# Mutating a minibinder against a bacterial DUF6036 protein

The target is a DUF6036 domain-containing protein from bacteria.

Target sequence: MNQKNILHPFLKPIKDLSELIKVTNNKGIIIGGIAASILGKPRFTSDVDVLILFQKDDIAGFIKQADSCGIIPRITNPIRFALKNKVILLKHKETGINIDIAIGLLPFEHEIVNRSKIFDIEGIKINLPQPEDLIILKAIAHRPMDLEDIRMIIKIYPRLDLKRIEKTVKEFASFLEMPELWTDLTKILK

Starting minibinder: MLKGFKNKEDFIIYLFMFYGLKGIIDEVEEFFEENEDDEDFDELYEDFKEDLYEDMMEYLDEL

Predicted complex (target, then binder):
Amino acid sequence: MNQKNILHPFLKPIKDLSELIKVTNNKGIIIGGIAASILGKPRFTSDVDVLILFQKDDIAGFIKQADSCGIIPRITNPIRFALKNKVILLKHKETGINIDIAIGLLPFEHEIVNRSKIFDIEGIKINLPQPEDLIILKAIAHRPMDLEDIRMIIKIYPRLDLKRIEKTVKEFASFLEMPELWTDLTKILK
Amino acid sequence: MLKGFKNKEDFIIYLFMFYGLKGIIDEVEEFFEENEDDEDFDELYEDFKEDLYEDMMEYLDEL
């Protein structure tokens, strides 16, 4: 399975999204299935998932600028949704591909954006999380596909910061009262 | 850990809506579209979140 074939439908949405983040002077990273496909094993995904640290408290202005970049709301009141849920629900106008944006407020979210690396995908520069940080996000998500994504990432990256992974997943597991987030991960890290 | 969230339940809903159980986003999106003009929206959404949280926690217990 070729990474270029799987990512090809997303190149236009990613390019337009990258321009939006740049012209609004924000910091953002692509995560979820696209990040898993690039850092791990290429696999089918349907959406673009983005984490953005907003420099201004101006969701309305961001959405207006998104329109100029070909990215539009997919619900009637995207601002109320964002204020209530910390997520902006958009779609790429030309392709119809959904673009879901997390409004980064958590200390962990700030950390993973600030630690991110630039990747060049077909001439488009995008930020992706460090492998450790993607593993942490997927350990918290804890679905079978997320655990399989972790297995693939571990095979590709031989020198992971395991101490960071352990510390962070244990903190979430303890706070959420879900010890299986860490214990199931230990089975994969062995 | 709760920065920007009213309580632990709202934080857990956010965490799994965006990072985990993406089907939750569809349910919340549908709630917003169905109720956007309701003058009691805020109270209805709080009730909806209580049900969503219970359903989510039941699903997670079965994993």
């Amino acid at each position: 399975m070729n990474q270029k074939n799987i990512l090809h439908p997303f190149l236009k949405p990613i390019k337009d999204l990258s321009e939006l983040i740049k012209v609004t002077n924000n910091k953002g990273i692509i995560i979820g299935g696209i990040a898993a496909s690039i850092l791990g094993k290429p696999r089918f995904t349907s959406d673009v998932d983005v984490l953005i640290l907003f420099q201004k408290d101006d969701i309305a202005g961001f959405i207006k600028q998104a329109d100029s970049c070909g990215i539009i709301p997919r619900i009637t009141n995207p601002i109320r949704f964002a204020l209530k849920n910390k997520v902006i629900l958009l779609k790429h106008k030309e392709t119809g591909i959904n673009i879901d944006i997390a409004i980064g407020l958590l200390p962990f979210e700030h950390e993973i954006v600030n630690r991110s690396k630039i990747f060049d995908i077909e001439g488009i520069k995008i930020n992706l999380p460090q492998p450790e940080d993607l593993i942490i996000l997927k350990a918290i998500a804890h679905r079978p596909m997320d655990l399989e994504d972790i297995r693939m990432i571990i095979k590709i990256y031989p020198r992971l910061d395991l101490k960071r992974i352990e510390k962070t997943v244990k903190e979430f597991a303890s706070f959420l009262e879900m010890p299986e987030l860490w214990t199931d991960l230990t089975k994969i890290l062995k | 850990m709760l920065k920007g969230f009213k309580n632990k339940e709202d934080f857990i809903i956010y965490l799994f809506m965006f990072y985990g159980l993406k089907g939750i986003i569809d349910e919340v999106e549908e709630f917003f579209e169905e109720n956007e003009d309701d003058e009691d929206f805020d109270e209805l959404y709080e009730d909806f979140k209580e049900d969503l949280y219970e359903d989510m926690m039941e699903y997670l217990d079965e994993l």

All structures and outcomes here are computed predictions, untested by experiment.

## Step 1: F32V

Binder F32, in helix 2, rests against R80, F81 and K84 of a target helix. Predicted binding verdict for F32V: greatly worsened.

Valine reaches only F81. It is probably too short to cover the hydrocarbon stems of the target's arginine and lysine. The starting design remains the current lead.

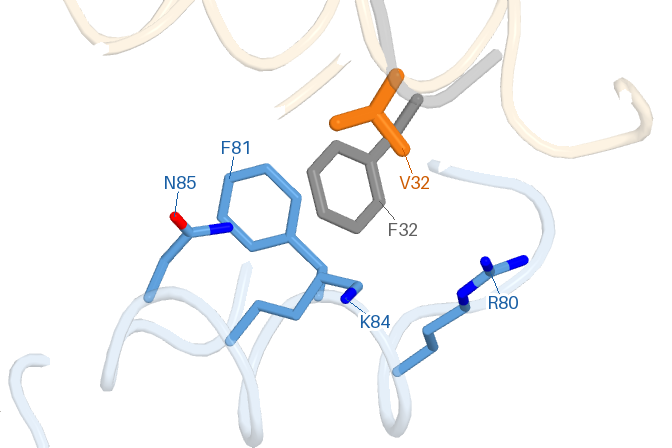
F32V near target R80, F81, K84 and N85, with the old side chain gray, the new one orange and target residues blue. Only one of the repeated predictions is pictured each time, with dashes for its possible hydrogen bonds; the text counts only contacts that most of the models share.

## Step 2: F32H

The same phenylalanine, lying across target R80, F81 and K84, becomes a smaller, polar ring. Incorporating F32H is predicted to reduce affinity.

Histidine keeps F81 and hydrogen-bonds to target N85, but leaves R80 and K84. The new bond apparently cannot repay the lost nonpolar contact, and the mutation is dropped.

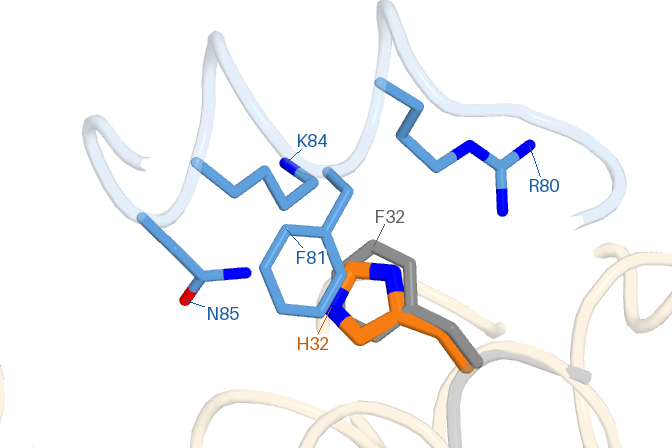
F32H with target R80, F81, K84 and N85.

## Step 3: Y14E

Binder Y14, in helix 1, touches target K86, V87 and E109 and hydrogen-bonds to E109. Modelled binding after Y14E is much weaker.

Glutamate contacts only target N85, and binder F5 loses its hold on target K86. The likely costs are the missing ring and a negative charge replacing the hydrogen-bond donor that served acidic E109. The lead keeps Y14.

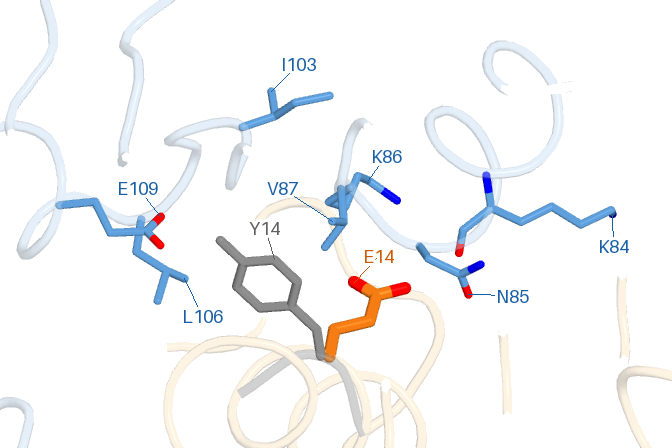
Y14E with target N85, K86, V87 and E109.

## Step 4: F32Y

This mutation adds a hydroxyl to binder F32, the ring that meets target R80, F81 and K84. The prediction is that F32Y weakens binding sharply.

Like histidine, tyrosine retains F81 and bonds to target N85 while giving up R80 and K84. Binder E33 also loses a hydrogen bond to target T76. Accommodating the hydroxyl may pull the ring out of place, although the contacts do not clearly explain why tyrosine fares worse than histidine. F32 stays.

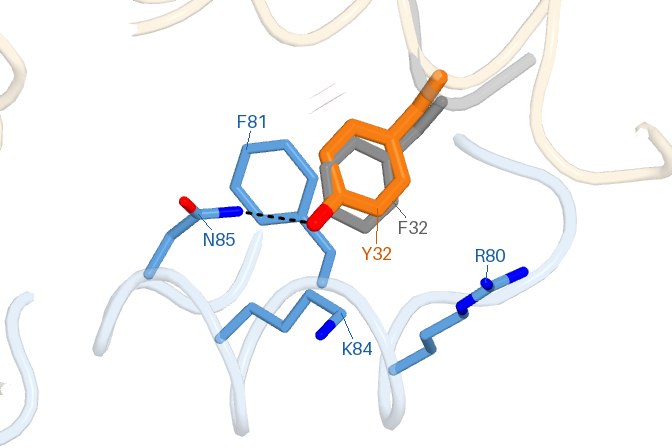
F32Y beside target R80, F81, K84 and N85.

## Step 5: F16Y

Binder F16, in helix 1, leans on target L176 and M178. Predicted binding verdict for F16Y: improved.

The tyrosine lies against target I140 and A141 instead and hydrogen-bonds to the backbone of I140. This hydroxyl probably helps because it finds a polar partner while the ring keeps nonpolar neighbors. The F16Y design becomes the current lead.

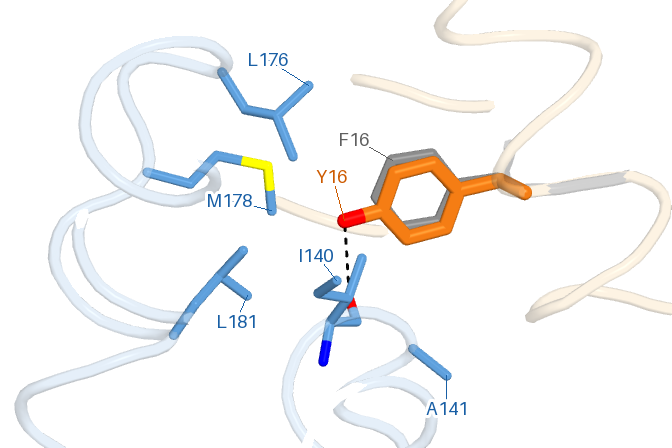
F16Y with target I140, A141, L176 and M178.

## Step 6: F18E, K22N and V28I

Binder F18, in helix 1, nestles among target I31, D49, V50, V87, D100, I101 and A102. In helix 2, K22 forms salt bridges with target D49 and D100, and V28 touches target F81. Incorporating F18E, K22N and V28I is expected to reduce affinity greatly.

E18 retains only V87 and A102, N22 merely grazes target R143, and I28 still meets F81. Putting an acid into a partly hydrophobic site lined with aspartates, while removing the lysine that paired with them, is a plausible cause. No mutation is isolated, and none is kept.

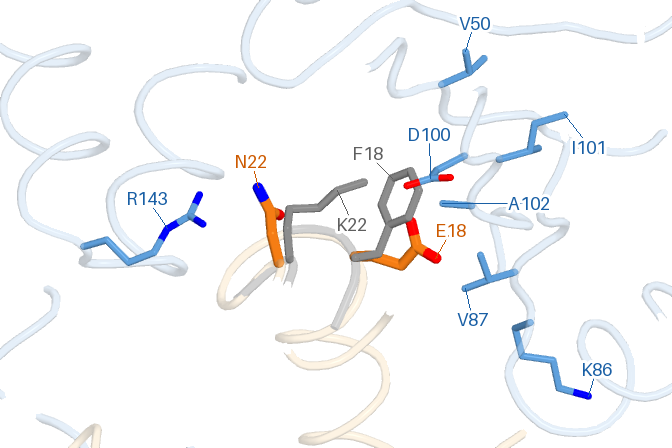
F18E and K22N with target V87, D100, I101, A102 and R143.

## Step 7: Y16F, L21F and E54D

Binder Y16 contacts target I140 and A141 and bonds to the I140 backbone. Loop residue L21 touches target R143, while E54 in helix 3 has no lasting contact with the target. Predicted binding after Y16F, L21F and E54D is weaker.

F16 loses the hydrogen bond and shifts to target M178. F21 still meets R143, and D54 stays clear of the interface. Since step 5 isolates the hydroxyl's benefit, its removal probably explains at least part of the decline. The lead is unchanged.

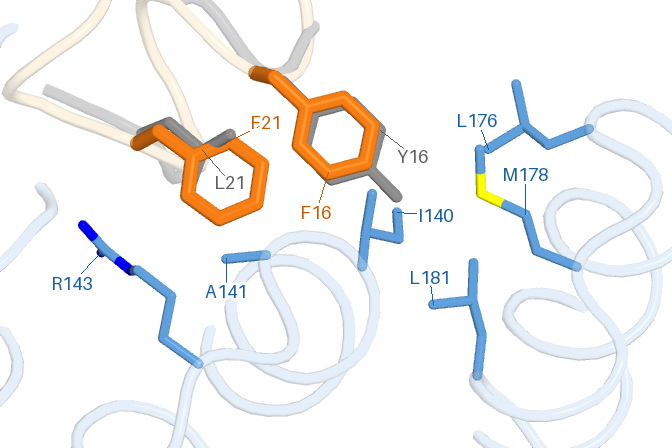
Y16F and L21F with target I140, A141, R143 and M178.

## Step 8: F18I, I25L and F32R

Binder F18 fills the site around target I31, V87 and A102. In helix 2, I25 touches target L89, and F32 covers target R80, F81 and K84. The expectation is that F18I, I25L and F32R together weaken binding severely.

The binder cannot be placed with confidence, so there are no new contacts to interpret. Losing both rings may remove too much packing, and R32 could be repelled by R80 and K84. The set is discarded.

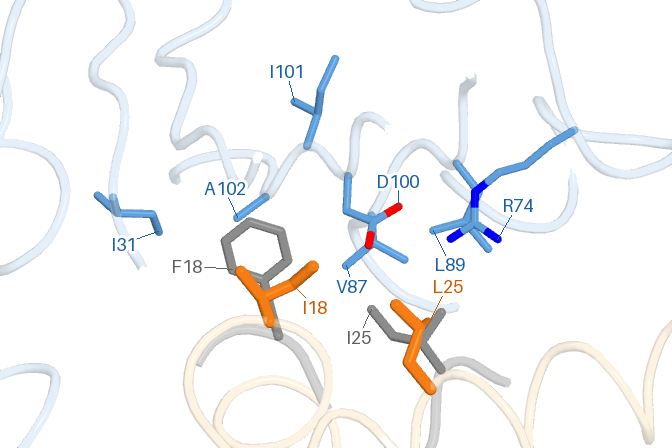
F18I and I25L with target I31, V87, L89 and A102.

## Step 9: F5M, F11M and M17F

Binder F5, in the N-terminal loop, touches target K86 and L106. In helix 1, F11 sits between target L106 and F175, and M17 meets target N85. Predicted binding verdict for F5M, F11M and M17F: much worsened.

M5 moves to target L105, M11 keeps its neighbors, and F17 turns to target F81 and V87. Binder K8 loses its backbone hydrogen bond to target F175, and binder Y14 leaves target V87. Flexible methionines may brace this region less well than rings, but M17F could also contribute. All three are set aside.

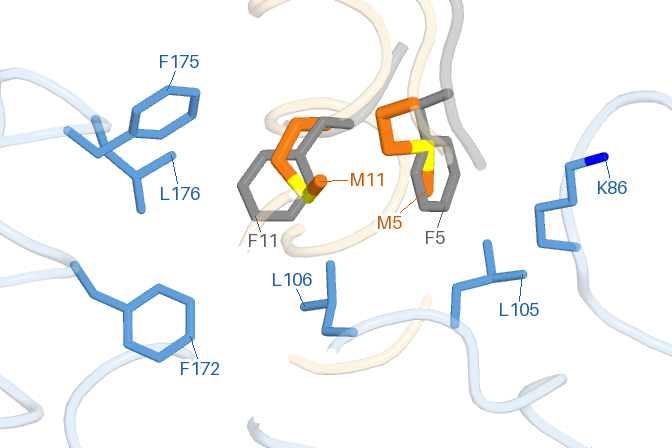
F11M and F5M with target K86, L105, L106 and F175.

## Step 10: L2I, F5L and L63H

Binder L2 lies against target F175, F5 against target K86 and L106, and the C-terminal L63 against target R143. Incorporating L2I, F5L and L63H is predicted to cut affinity substantially.

I2 shifts to target L106, L5 moves to L105, and H63 only brushes H142 and P144. Binder M1 also loses target E171 and F172. As in step 9, replacing F5 accompanies a rearranged N-terminus, which suggests, without proving, that the ring positions this loop. The lead stands.

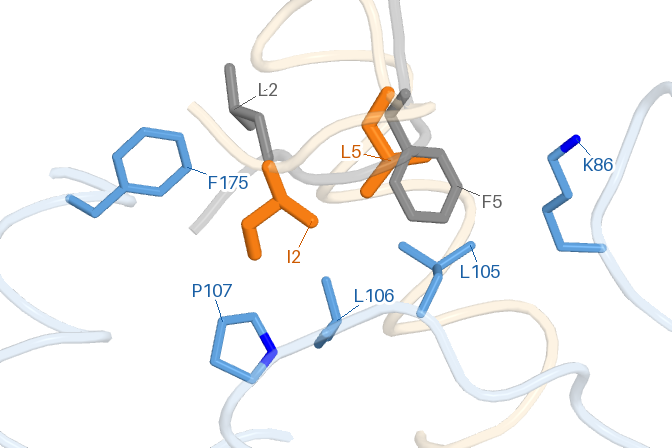
F5L and L2I with target K86, L105, L106 and F175.

## Step 11: Y14A

In the current lead, Y14 touches target K86, V87, A102, L106 and E109 and hydrogen-bonds to E109. Computed binding after Y14A is weaker.

Alanine makes only a glancing contact with target N85, so the tyrosine's packing and hydrogen bond appear to matter in themselves. The decline is smaller than with glutamate, consistent with an extra charge penalty in step 3, although the leads differ. Y14 is retained.

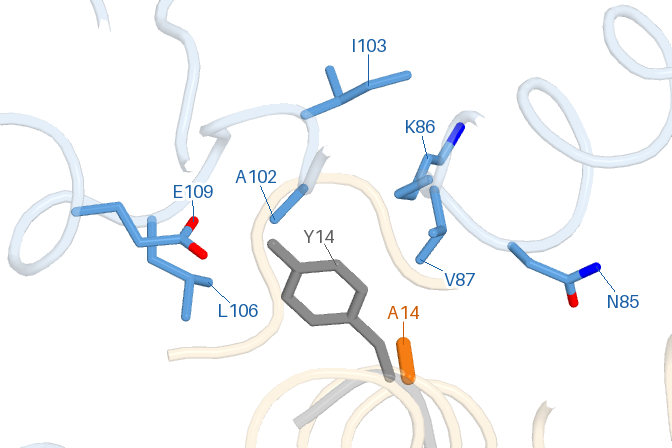
Y14A with target N85, K86, V87, L106 and E109.

## Step 12: G4E, F11Q and Y14N

Binder G4, in the N-terminal loop, skims target K86 and L105. F11 spans target L106 and F175, and Y14 reaches from target K86 and V87 to E109. The prediction is that G4E, F11Q and Y14N greatly weaken binding.

E4 finds no stable partner, Q11 keeps only F175, and N14 scarcely reaches target N85. Neither amide touches L106, so the loss probably reflects stripped aromatic packing, including the Y14 contacts already implicated. None is carried forward.

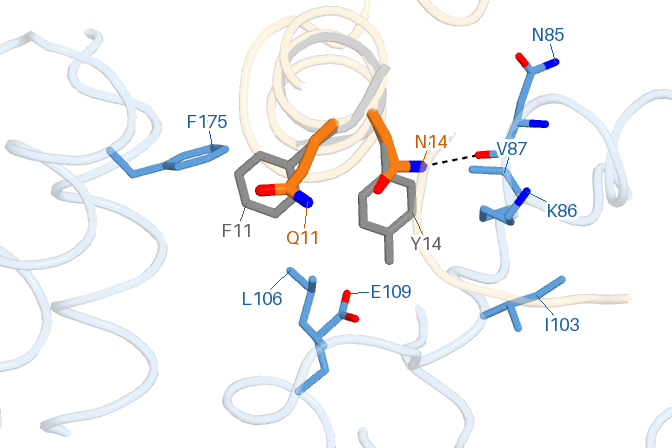
Y14N and F11Q with target V87, L106, E109 and F175.

## Step 13: V28H, F32Y and Y45H

Binder V28 touches target F81, and F32 touches target R80, F81 and K84. Y45, in helix 3, lies along target K84 and N85 and hydrogen-bonds to N85. Predicted binding verdict for V28H, F32Y and Y45H: sharply worsened.

H28 still meets F81. Y32 contacts R80 and F81 and bonds to N85 but misses K84, while H45 keeps only K84. F32Y alone is costly in step 4 and may suffice to explain this result, leaving the histidines' effects uncertain. The lead does not change.

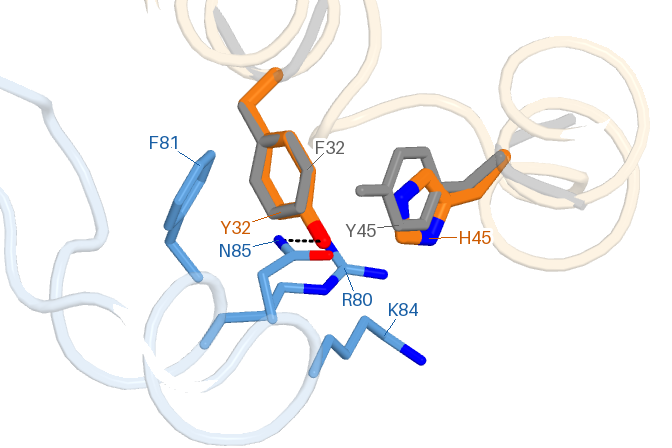
F32Y and Y45H with target R80, F81, K84 and N85.

## Step 14: L21N, I25L and E29A

Binder L21 rests on target R143, and I25 on target L89. E29, in helix 2, forms a salt bridge with target R74 and touches I75 and L89. Incorporating L21N, I25L and E29A is predicted to boost affinity.

N21 barely reaches R143, while L25 now contacts both F81 and L89 of the target. A29 gives up the salt bridge and lightly touches target I75, F81 and L89. Leucine may fit this nonpolar patch better, and alanine may spare it a partly buried charge, but credit cannot be divided. All three enter the current lead.

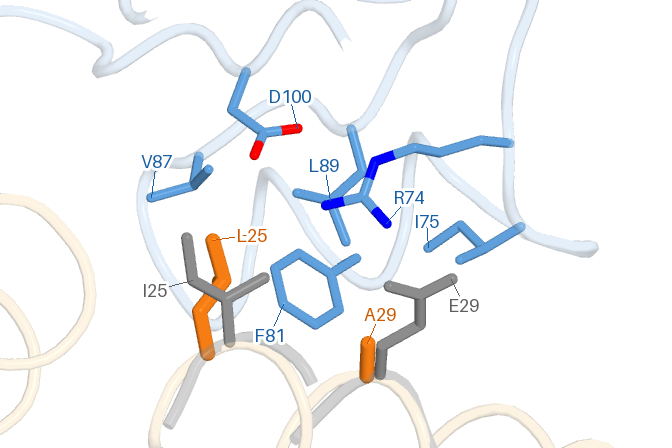
I25L and E29A with target R74, I75, F81 and L89.

## Step 15: M17T, F18V and F32R

Binder M17 meets target N85, F18 sits among target I31, V87, D100, I101 and A102, and F32 covers target R80, F81 and K84. Modelled binding after M17T, F18V and F32R is far weaker.

No reliable bound arrangement emerges. Step 8 likewise combines a smaller residue 18 with F32R, which points to those shared changes, though neither is tested alone. The lead is retained.

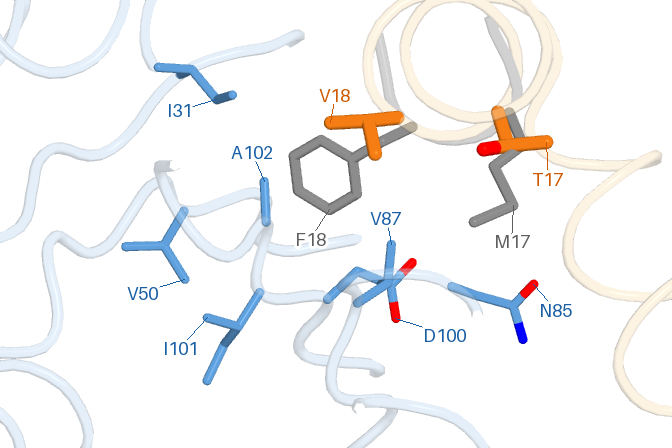
F18V and M17T with target I31, N85, V87 and A102.

## The best design

The best design is the lead from step 14, carrying F16Y, L21N, I25L and E29A. Its interface is confidently modelled, and it is predicted to bind much better than the start.

Final sequence: MLKGFKNKEDFIIYLYMFYGNKGILDEVAEFFEENEDDEDFDELYEDFKEDLYEDMMEYLDEL

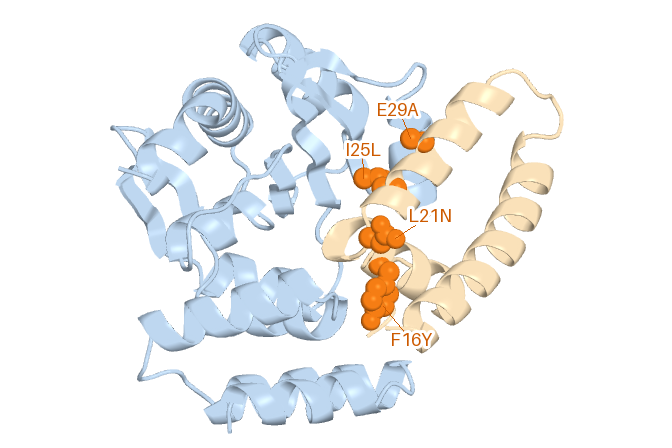
The final complex, with the target pale blue, the binder pale orange and side chains that differ from the start as orange spheres.

## What this target wants from a binder

The predictions favor aromatic side chains matched to their surroundings. Binder position 14 favors tyrosine, which packs near target V87 and L106 and bonds to E109. Position 16 favors tyrosine, whose hydroxyl reaches the target I140 backbone. Position 32 favors phenylalanine across target R80, F81 and K84, over valine, histidine or even tyrosine.

Evidence from combined mutations also supports keeping binder F18 near target I31 and A102, F5 and F11 around target L106, and a positive K22 facing target D49 and D100. Leucine at 25 and alanine at 29 appear to suit the target's F81 and L89 patch, as a set with N21. Binder L15 and Y19 contribute further contacts, around target I140 and E109 respectively, but are never varied.

The predictions argue against shrinking the interface rings, placing acids at binder positions 14 or 18, or pointing arginine at the target's basic R80 and K84. A new hydrogen bond appears worthwhile when good packing accompanies it, as at position 16, and a poor trade when packing is lost, as at position 32.